The target is a hemerythrin domain-containing protein from Sphingomonas sp.

Target sequence: MTPLVSDETRLRARENARTQALPNRVVQLIIDDHNRIERAFEAVRSASTAESQRGAELELANLLNGHAAAEETVIYPELVDNSQHGAAFMGYEEQAATKVQLALLSKLEPLTQDYLDKLEHIRGAVTHHMYQEENSWLVTLERGLLSDDRVRVRARYKEEMRRFAAPAAENERGEDERSVMSWGGAWSDALTG

Starting minibinder sequence: MREEVDDFLRRTGLTEGRLMMLFMAFLYRKGISEEEVERSPKEEVRKLIREMLQVYDYLFFSQ

Modelled complex:
């Protein structure tokens, strides 16, 4: 069901996003991460032993988790503030789906066709997600940000990427942000007996 | 409800914080505001959470 966009169209969208002449652009940092993710997928696909494929898979998962955490912490709230609610919530959903699919991949035997098929399915979904960001969501966001906000958002994204670069760093931050939601009390009450 | 949520988190590998973000997405799609949830009876919030879990269980595991 995922719409297919040609590589030419996707790469043109990336080039367009990259070449906009705005100072202090967070989009360039995000594109750099997207390129790293693409290389990480290729490293998994091209691994020739079960051990090396598992190692590359772990690196891909860590990179995707850190990138997603930085976007969810910094970028997607800004999309909401810029009235891009549908994009923000689609982003949260797509990144959660990717995390689930990576967990399923980790249960498949390396080097098998089932593994490679799942890996390609995940790669396609992630590639489309990155295209949505580069073609539309981030360009629209940057147009809606004041220049001081662009500086702040870029700096915040850079800091969160550094914070989430290692797997051990992800835990406490997410729980703190959850606790500040206005409906968090209702959520907690619903979960208690 | 805690058991249902914990089971879903275990099966998906998601954190509770991320599941709460999915709940926001679910509410948005239904046209239910955060304010409405804040003032909703406990049992109505439970119903919404169960519906959300069913929707995302289907989306994540029916592929």
């Amino acid at each position: 069901m995922t719409p297919l966009v040609s590589d030419e169209t996707r790469l043109r969208a990336r080039e367009n996003a990259r070449t906009q002449a705005l100072p202090n652009r967070v989009v360039q940092l995000i594109i750099d991460d997207h390129n790293r993710i693409e290389r990480a997928f290729e490293a998994v696909r091209s691994a020739s032993t079960a051990e090396s494929q598992r190692g590359a898979e772990l690196e891909l998962a860590n990179l995707l988790n850190g990138h997603a955490a930085a976007e969810e912490t910094v970028i997607y709230p800004e999309l909401v503030d810029n009235s891009q609610h549908g994009a923000a919530f689609m982003g949260y959903e797509e990144q959660a789906a990717t995390k689930v699919q990576l967990a399923l991949l980790s249960k498949l035997e390396p080097l098998t066709q089932d593994y490679l098929d799942k890996l390609e399915h995940i790669r396609g979904a992630v590639t489309h997600h990155m295209y949505q960001e580069e073609n539309s969501w981030l360009v629209t966001l940057e147009r809606g940000l004041l220049s001081d906000d662009r500086v702040r958002v870029r700096a915040r994204y850079k800091e969160e990427m550094r914070r989430f670069a290692a797997p051990a760093a992800e835990n406490e931050r997410g729980e703190d942000e959850r606790s500040v939601m206005s409906w968090g009390g209702a959520w907690s009450d619903a979960l208690t007996g | 409800m805690r058991e249902e949520v914990d089971d879903f988190l275990r099966r998906t590998g998601l954190t509770e914080g991320r599941l709460m973000m999915l709940f926001m997405a679910f509410l948005y799609r239904k046209g239910i505001s955060e304010e409405e949830v804040e003032r909703s009876p406990k049992e109505e919030v439970r119903k919404l959470i169960r519906e959300m879990l069913q929707v995302y269980d289907y989306l994540f595991f029916s592929q």

Every structure and binding outcome here is a prediction from a modelled interface, not a measurement.

Problem: In helix 4, binder Y56 lies against target E93 and hydrogen-bonds to it. Classify the Y56R variant as likely affinity-enhancing, affinity-reducing or neutral.

Solution: Predicted to be about neutral, so the starting design remains the running best. R56 forms a salt bridge with target E93, apparently trading one suitable polar contact for another.

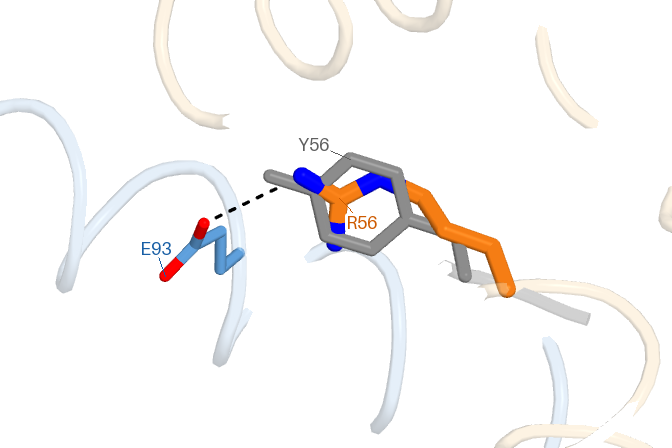
Y56R beside target E93, with the old side chain gray, the new one orange and the target blue. Dashes in these pictures mark polar contacts in a single prediction; a bond that most other predictions lack is treated as absent in the text.

Problem: In helix 2, binder F23 touches target W183 and W187, A25 touches target F89 and E93, and R29 forms a salt bridge with that glutamate. What is the net effect of F23N+A25K+R29Y on binding?

Solution: A large predicted loss, and the variant is dropped. It has no reliable modelled placement. Losing an aromatic contact, crowding a small site or breaking the salt bridge could each contribute.

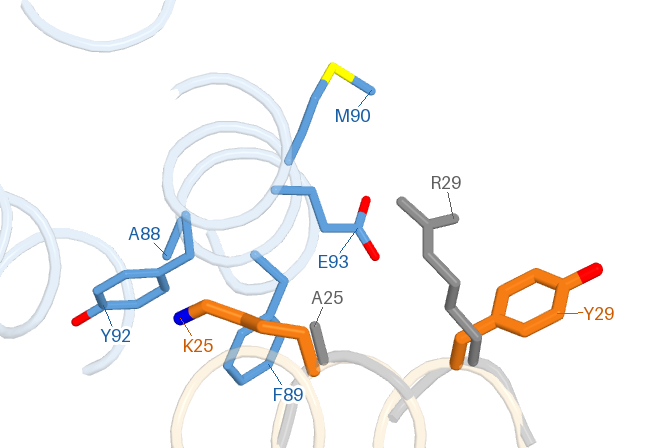
R29Y and A25K, overlaid on the earlier design's pose, near target F89, Y92 and E93.

Problem: Binder L22, in helix 2, rests against target E93 and A96. Is binding better after L22A?

Solution: No, it is predicted to be far worse, so leucine stays. The binder's position becomes uncertain, suggesting that alanine is too short to supply packing that seats helix 2.

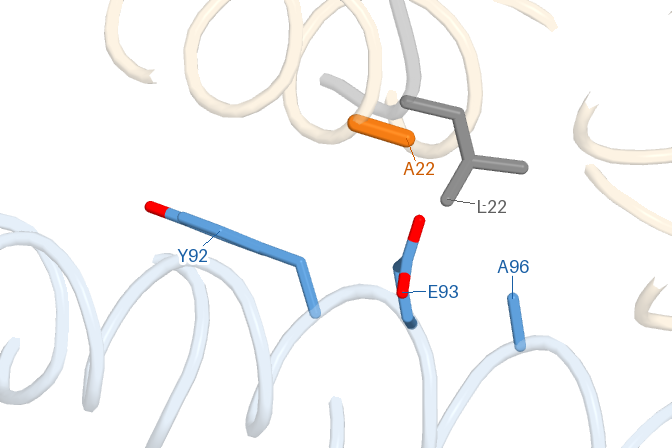
L22A near target Y92, E93 and A96.

Problem: Binder G17, in helix 2, grazes target R178. Binder F60, in helix 4, covers target A96, A97 and V100, and its backbone hydrogen-bonds to target Q101. Does G17R+F60L make a better or a worse binder?

Solution: A better one, by prediction, and it becomes the running best. L60 keeps the same contacts, R17 only brushes target G174, E175 and S179, and binder Q63 now meets target A97 and Q101. That added packing may help, but neither substitution can be credited alone.

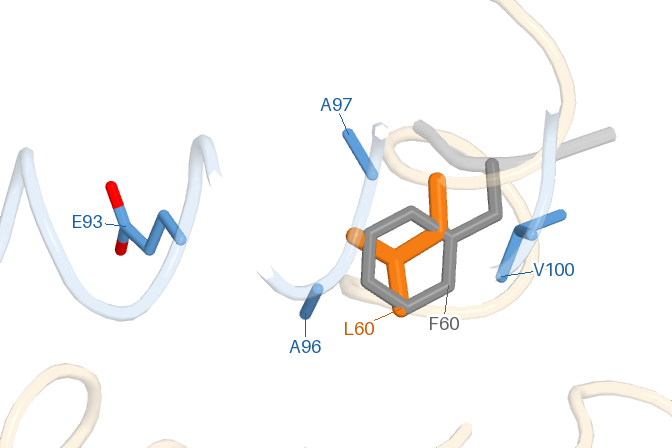
F60L near target A96, A97 and V100.

Problem: In helix 2, binder L22 touches target E93 and A96, and M24 touches target F89 and W183. Binder E38, in helix 3, meets target S182 and W183. Is L22I+M24L+E38K worth making?

Solution: Probably not; binding is predicted to fall sharply, and the running best stands. No dependable bound arrangement emerges. Isoleucine's branching near the backbone or the charge reversal might be responsible, but their effects are not separated.

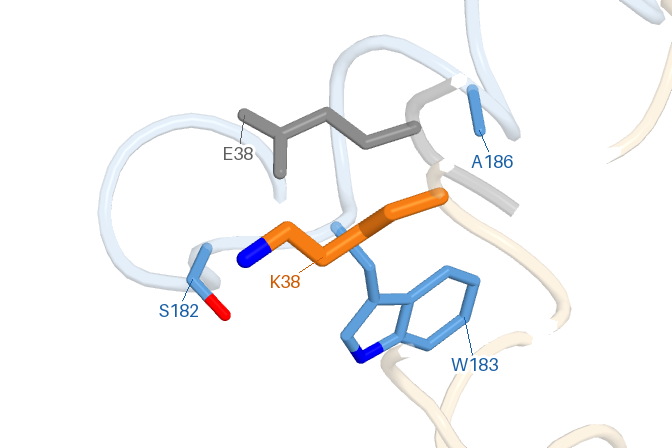
E38K near target S182, W183 and A186.

Problem: Binder T12 in helix 1 touches target V100, loop residue L14 touches target A96 and K99, and V37 in helix 3 touches target W183. How does T12W+L14W+V37W affect the thermodynamic favourability of binding?

Solution: It is computed to drop steeply, so none is kept. The tryptophans retain those partners, W14 hydrogen-bonds to the backbone of target A96, and W37 reaches target A186 and W187. However, binder M20 and F23 lose target W183, and binder M52 loses target W187. The added bulk may disrupt more valuable packing.

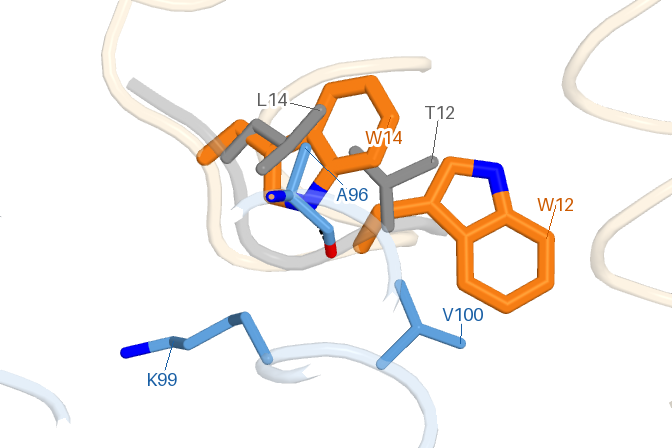
L14W and T12W near target A96, K99 and V100.

Problem: Binder E38 meets target S182 and W183, Y56 hydrogen-bonds to target E93, and F61 in helix 4 touches target V100. Classify E38I+Y56I+F61N by its expected effect on affinity.

Solution: Strongly affinity-reducing in the prediction, and discarded. The variant cannot be placed with confidence. Removing both aromatics from helix 4 plausibly costs packing and a hydrogen bond, though E38I may also matter.

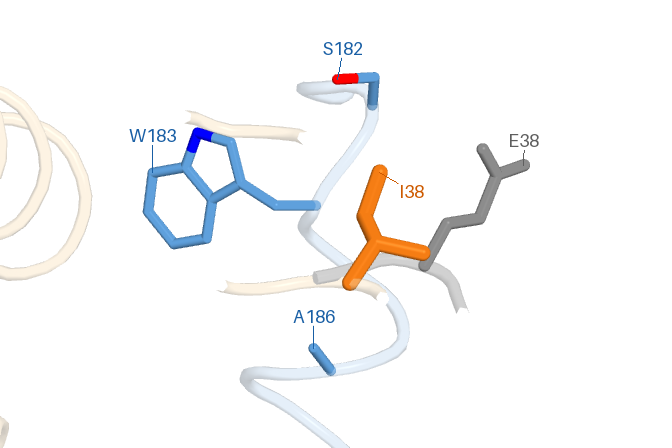
E38I near target S182, W183 and A186.

Problem: Binder R18, in helix 2, forms a salt bridge with target E72. What is the net effect of R18D?

Solution: A predicted gain in binding, giving a new running best. D18 sits near the like charge of target E72 but contacts target K99 and forms a salt bridge with it. Binder R17 gains a hydrogen bond to target T73, and binder L14 reaches target V100. Together these seem to outweigh the repulsion.

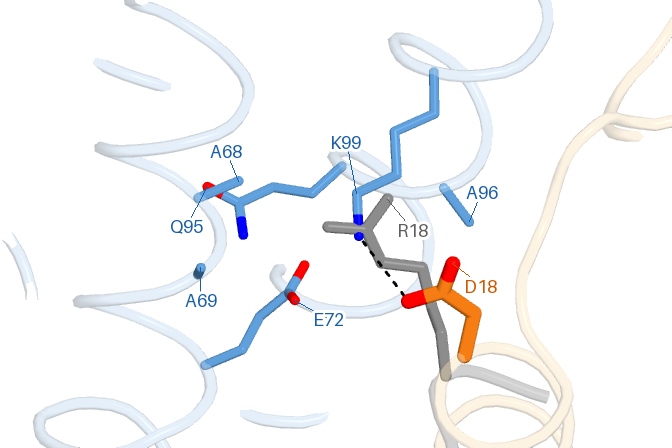
R18D near target E72, A96 and K99.

Problem: In helix 2, binder M20 lies against target M181, W183 and W187, and A25 against target F89 and E93. Is binding better after M20Q+A25P?

Solution: No, it is predicted to be about unchanged, and neither is adopted. Both residues keep their partners, which may explain the tolerance, although glutamine is polar and proline usually strains a helix.

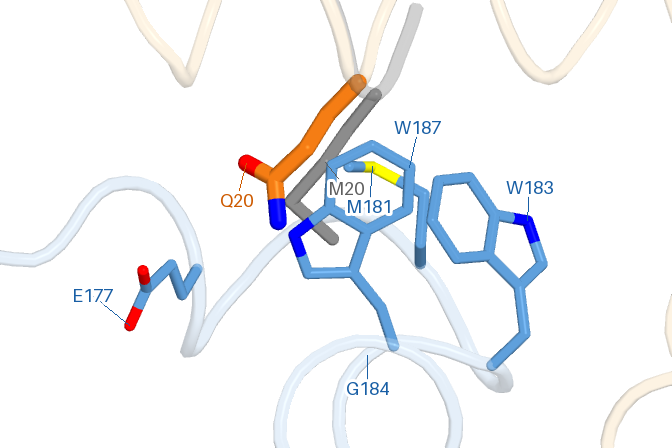
M20Q near target M181, W183 and W187.

Problem: Binder L19, in helix 2, touches target W187. Would you expect L19A to give a better or a worse binder?

Solution: Neither; predicted binding stays comparable, and leucine is retained. A19 still reaches target W187, so a long side chain seems dispensable here, even though binder E38 loses a hydrogen bond to target S182 and binder V45 loses contact with target A186.

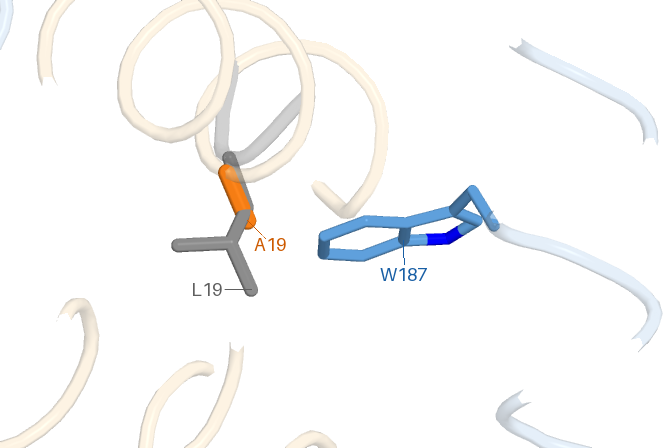
L19A beside target W187.

Problem: Binder M20 contacts target M181, W183 and W187, A25 contacts target F89 and E93, and L60 covers target A96, A97 and V100. Is M20R+A25V+L60F worth it?

Solution: Probably, yes. A gain in binding is predicted, and all three enter the running best. V25 adds target Y92, while R20 and the restored F60 keep their packing partners. Position 60 loses its backbone hydrogen bond to target Q101, and binder M24 loses target W183. Valine may fill space beside the aromatic rings, but it is not tested alone.

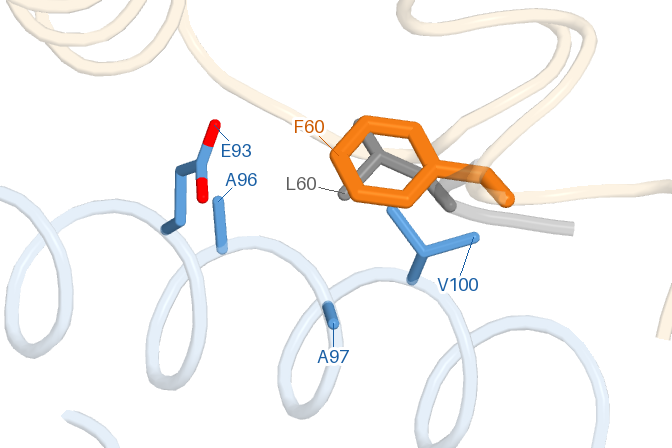
L60F near target A96, A97 and V100.

Problem: Binder L14 touches target A96, K99 and V100, E16 in helix 2 hydrogen-bonds to target W187, and E38 meets target S182 and W183. How does L14F+E16R+E38A change the favourability of binding?

Solution: It is predicted to fall greatly, and the variant is set aside. F14 keeps its partners, but R16 loses target W187 and only skims target L191, while A38 loses target S182. The missing hydrogen bond to tryptophan is one plausible cause among several.

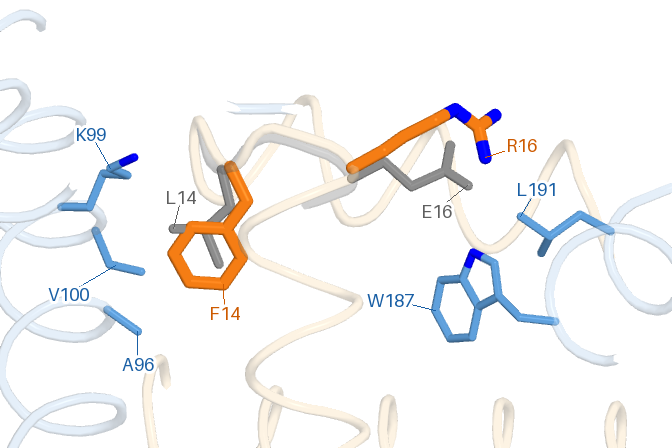
L14F and E16R with target A96, K99, V100, W187 and L191.

Problem: Binder D18 pairs with target K99, close to target E72. Classify D18E as likely affinity-enhancing, affinity-reducing or neutral.

Solution: Predicted to be affinity-reducing, so aspartate stays. E18 has the same salt bridge and the same acidic neighbour, so the contacts do not explain the loss.

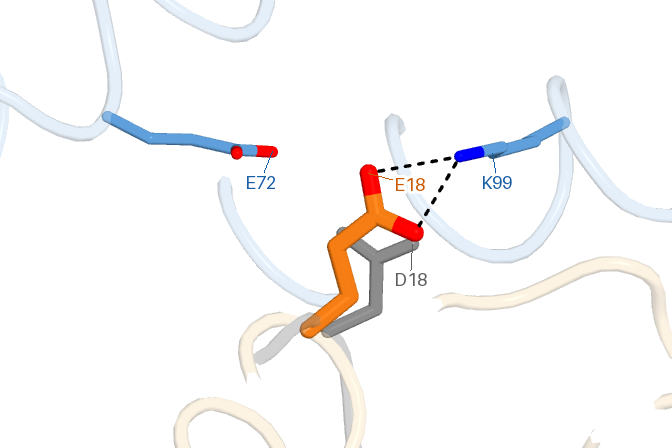
D18E with target E72 and K99.

Problem: In helix 2, binder M21 touches target E72, Y92 and M181, and M24 touches target F89, Y92 and M181. What is the net effect of M21L+M24L?

Solution: Essentially none is predicted, and both methionines remain. L21 keeps its partners, while L24 keeps only target F89. Leucine apparently supplies enough hydrophobic surface, which hints that M24L was not the main fault in L22I+M24L+E38K.

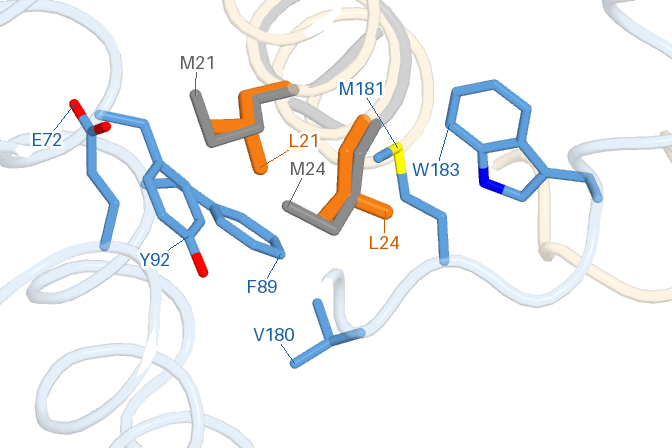
M21L and M24L near target E72, F89, Y92 and M181.

Problem: From its loop, binder L14 leans on target A96, K99 and V100. Is binding better after L14V, or not?

Solution: It is predicted to be worse, so leucine is kept. V14 hardly reaches those residues, probably because valine is shorter. A regained hydrogen bond from binder E38 to target S182 does not appear to compensate.

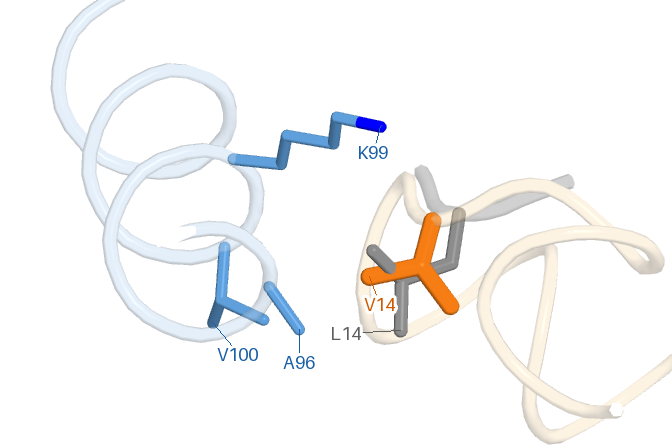
L14V near target A96, K99 and V100.

Problem: Binder R20 lies along target M181, W183 and W187. Binder R46, in helix 4, hydrogen-bonds to the target backbone at A190 and T192. Does R20M+R46Q make a better or a worse binder?

Solution: Neither; modelled binding is comparable, and the running best is unchanged. M20 keeps the same partners, suggesting that packing matters more than charge there. Q46 holds target A190, while both it and binder K42 lose their hydrogen bonds to target T192.

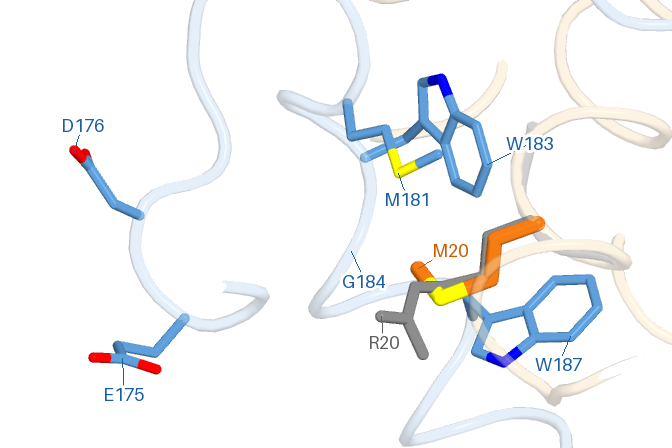
R20M near target M181, W183 and W187.

The best design overall carries G17R+R18D+M20R+A25V. It is predicted to bind far better than the start, with a confidently modelled interface.

Final sequence: MREEVDDFLRRTGLTERDLRMLFMVFLYRKGISEEEVERSPKEEVRKLIREMLQVYDYLFFSQ

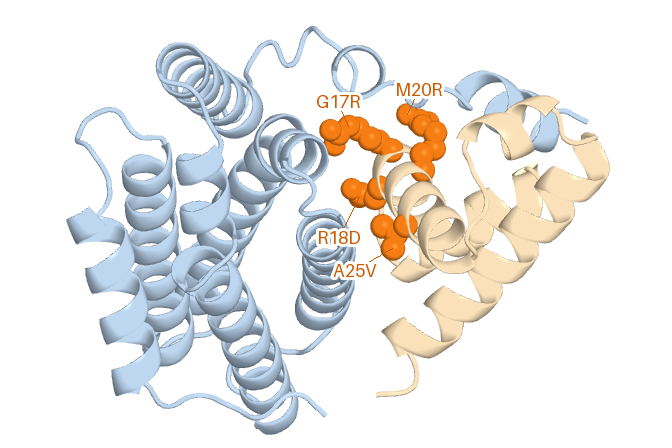
The final complex, with the target pale blue, the binder pale orange and side chains that differ from the start as orange spheres.

The predictions favor a largely hydrophobic face on binder helix 2 against target F89, Y92 and A96. Binder L22 is the clearest requirement. Positions 21 and 24 accept methionine or leucine, and valine fits at 25. Nearby, target A96, K99 and V100 favor the reach of leucine over valine at binder position 14, with binder F60 and F61 also covering target V100.

Around target W183 and W187, the predictions support keeping binder E16, F23, V37 and E38, although each is changed only in combination. Binder position 19 tolerates alanine, and position 20 accepts the long, flexible side chains of methionine, glutamine or arginine.

For polar contacts, they favor aspartate over arginine or glutamate at binder position 18, facing target K99. In the final model, binder R17 engages target E72 and T73, while target E93 is met by binder R29 and Y56, with arginine also tolerated at 56. They argue against shortening binder L14 or L22, placing tryptophans at 12, 14 and 37 together, and removing aromatic packing along with the partners of target E93.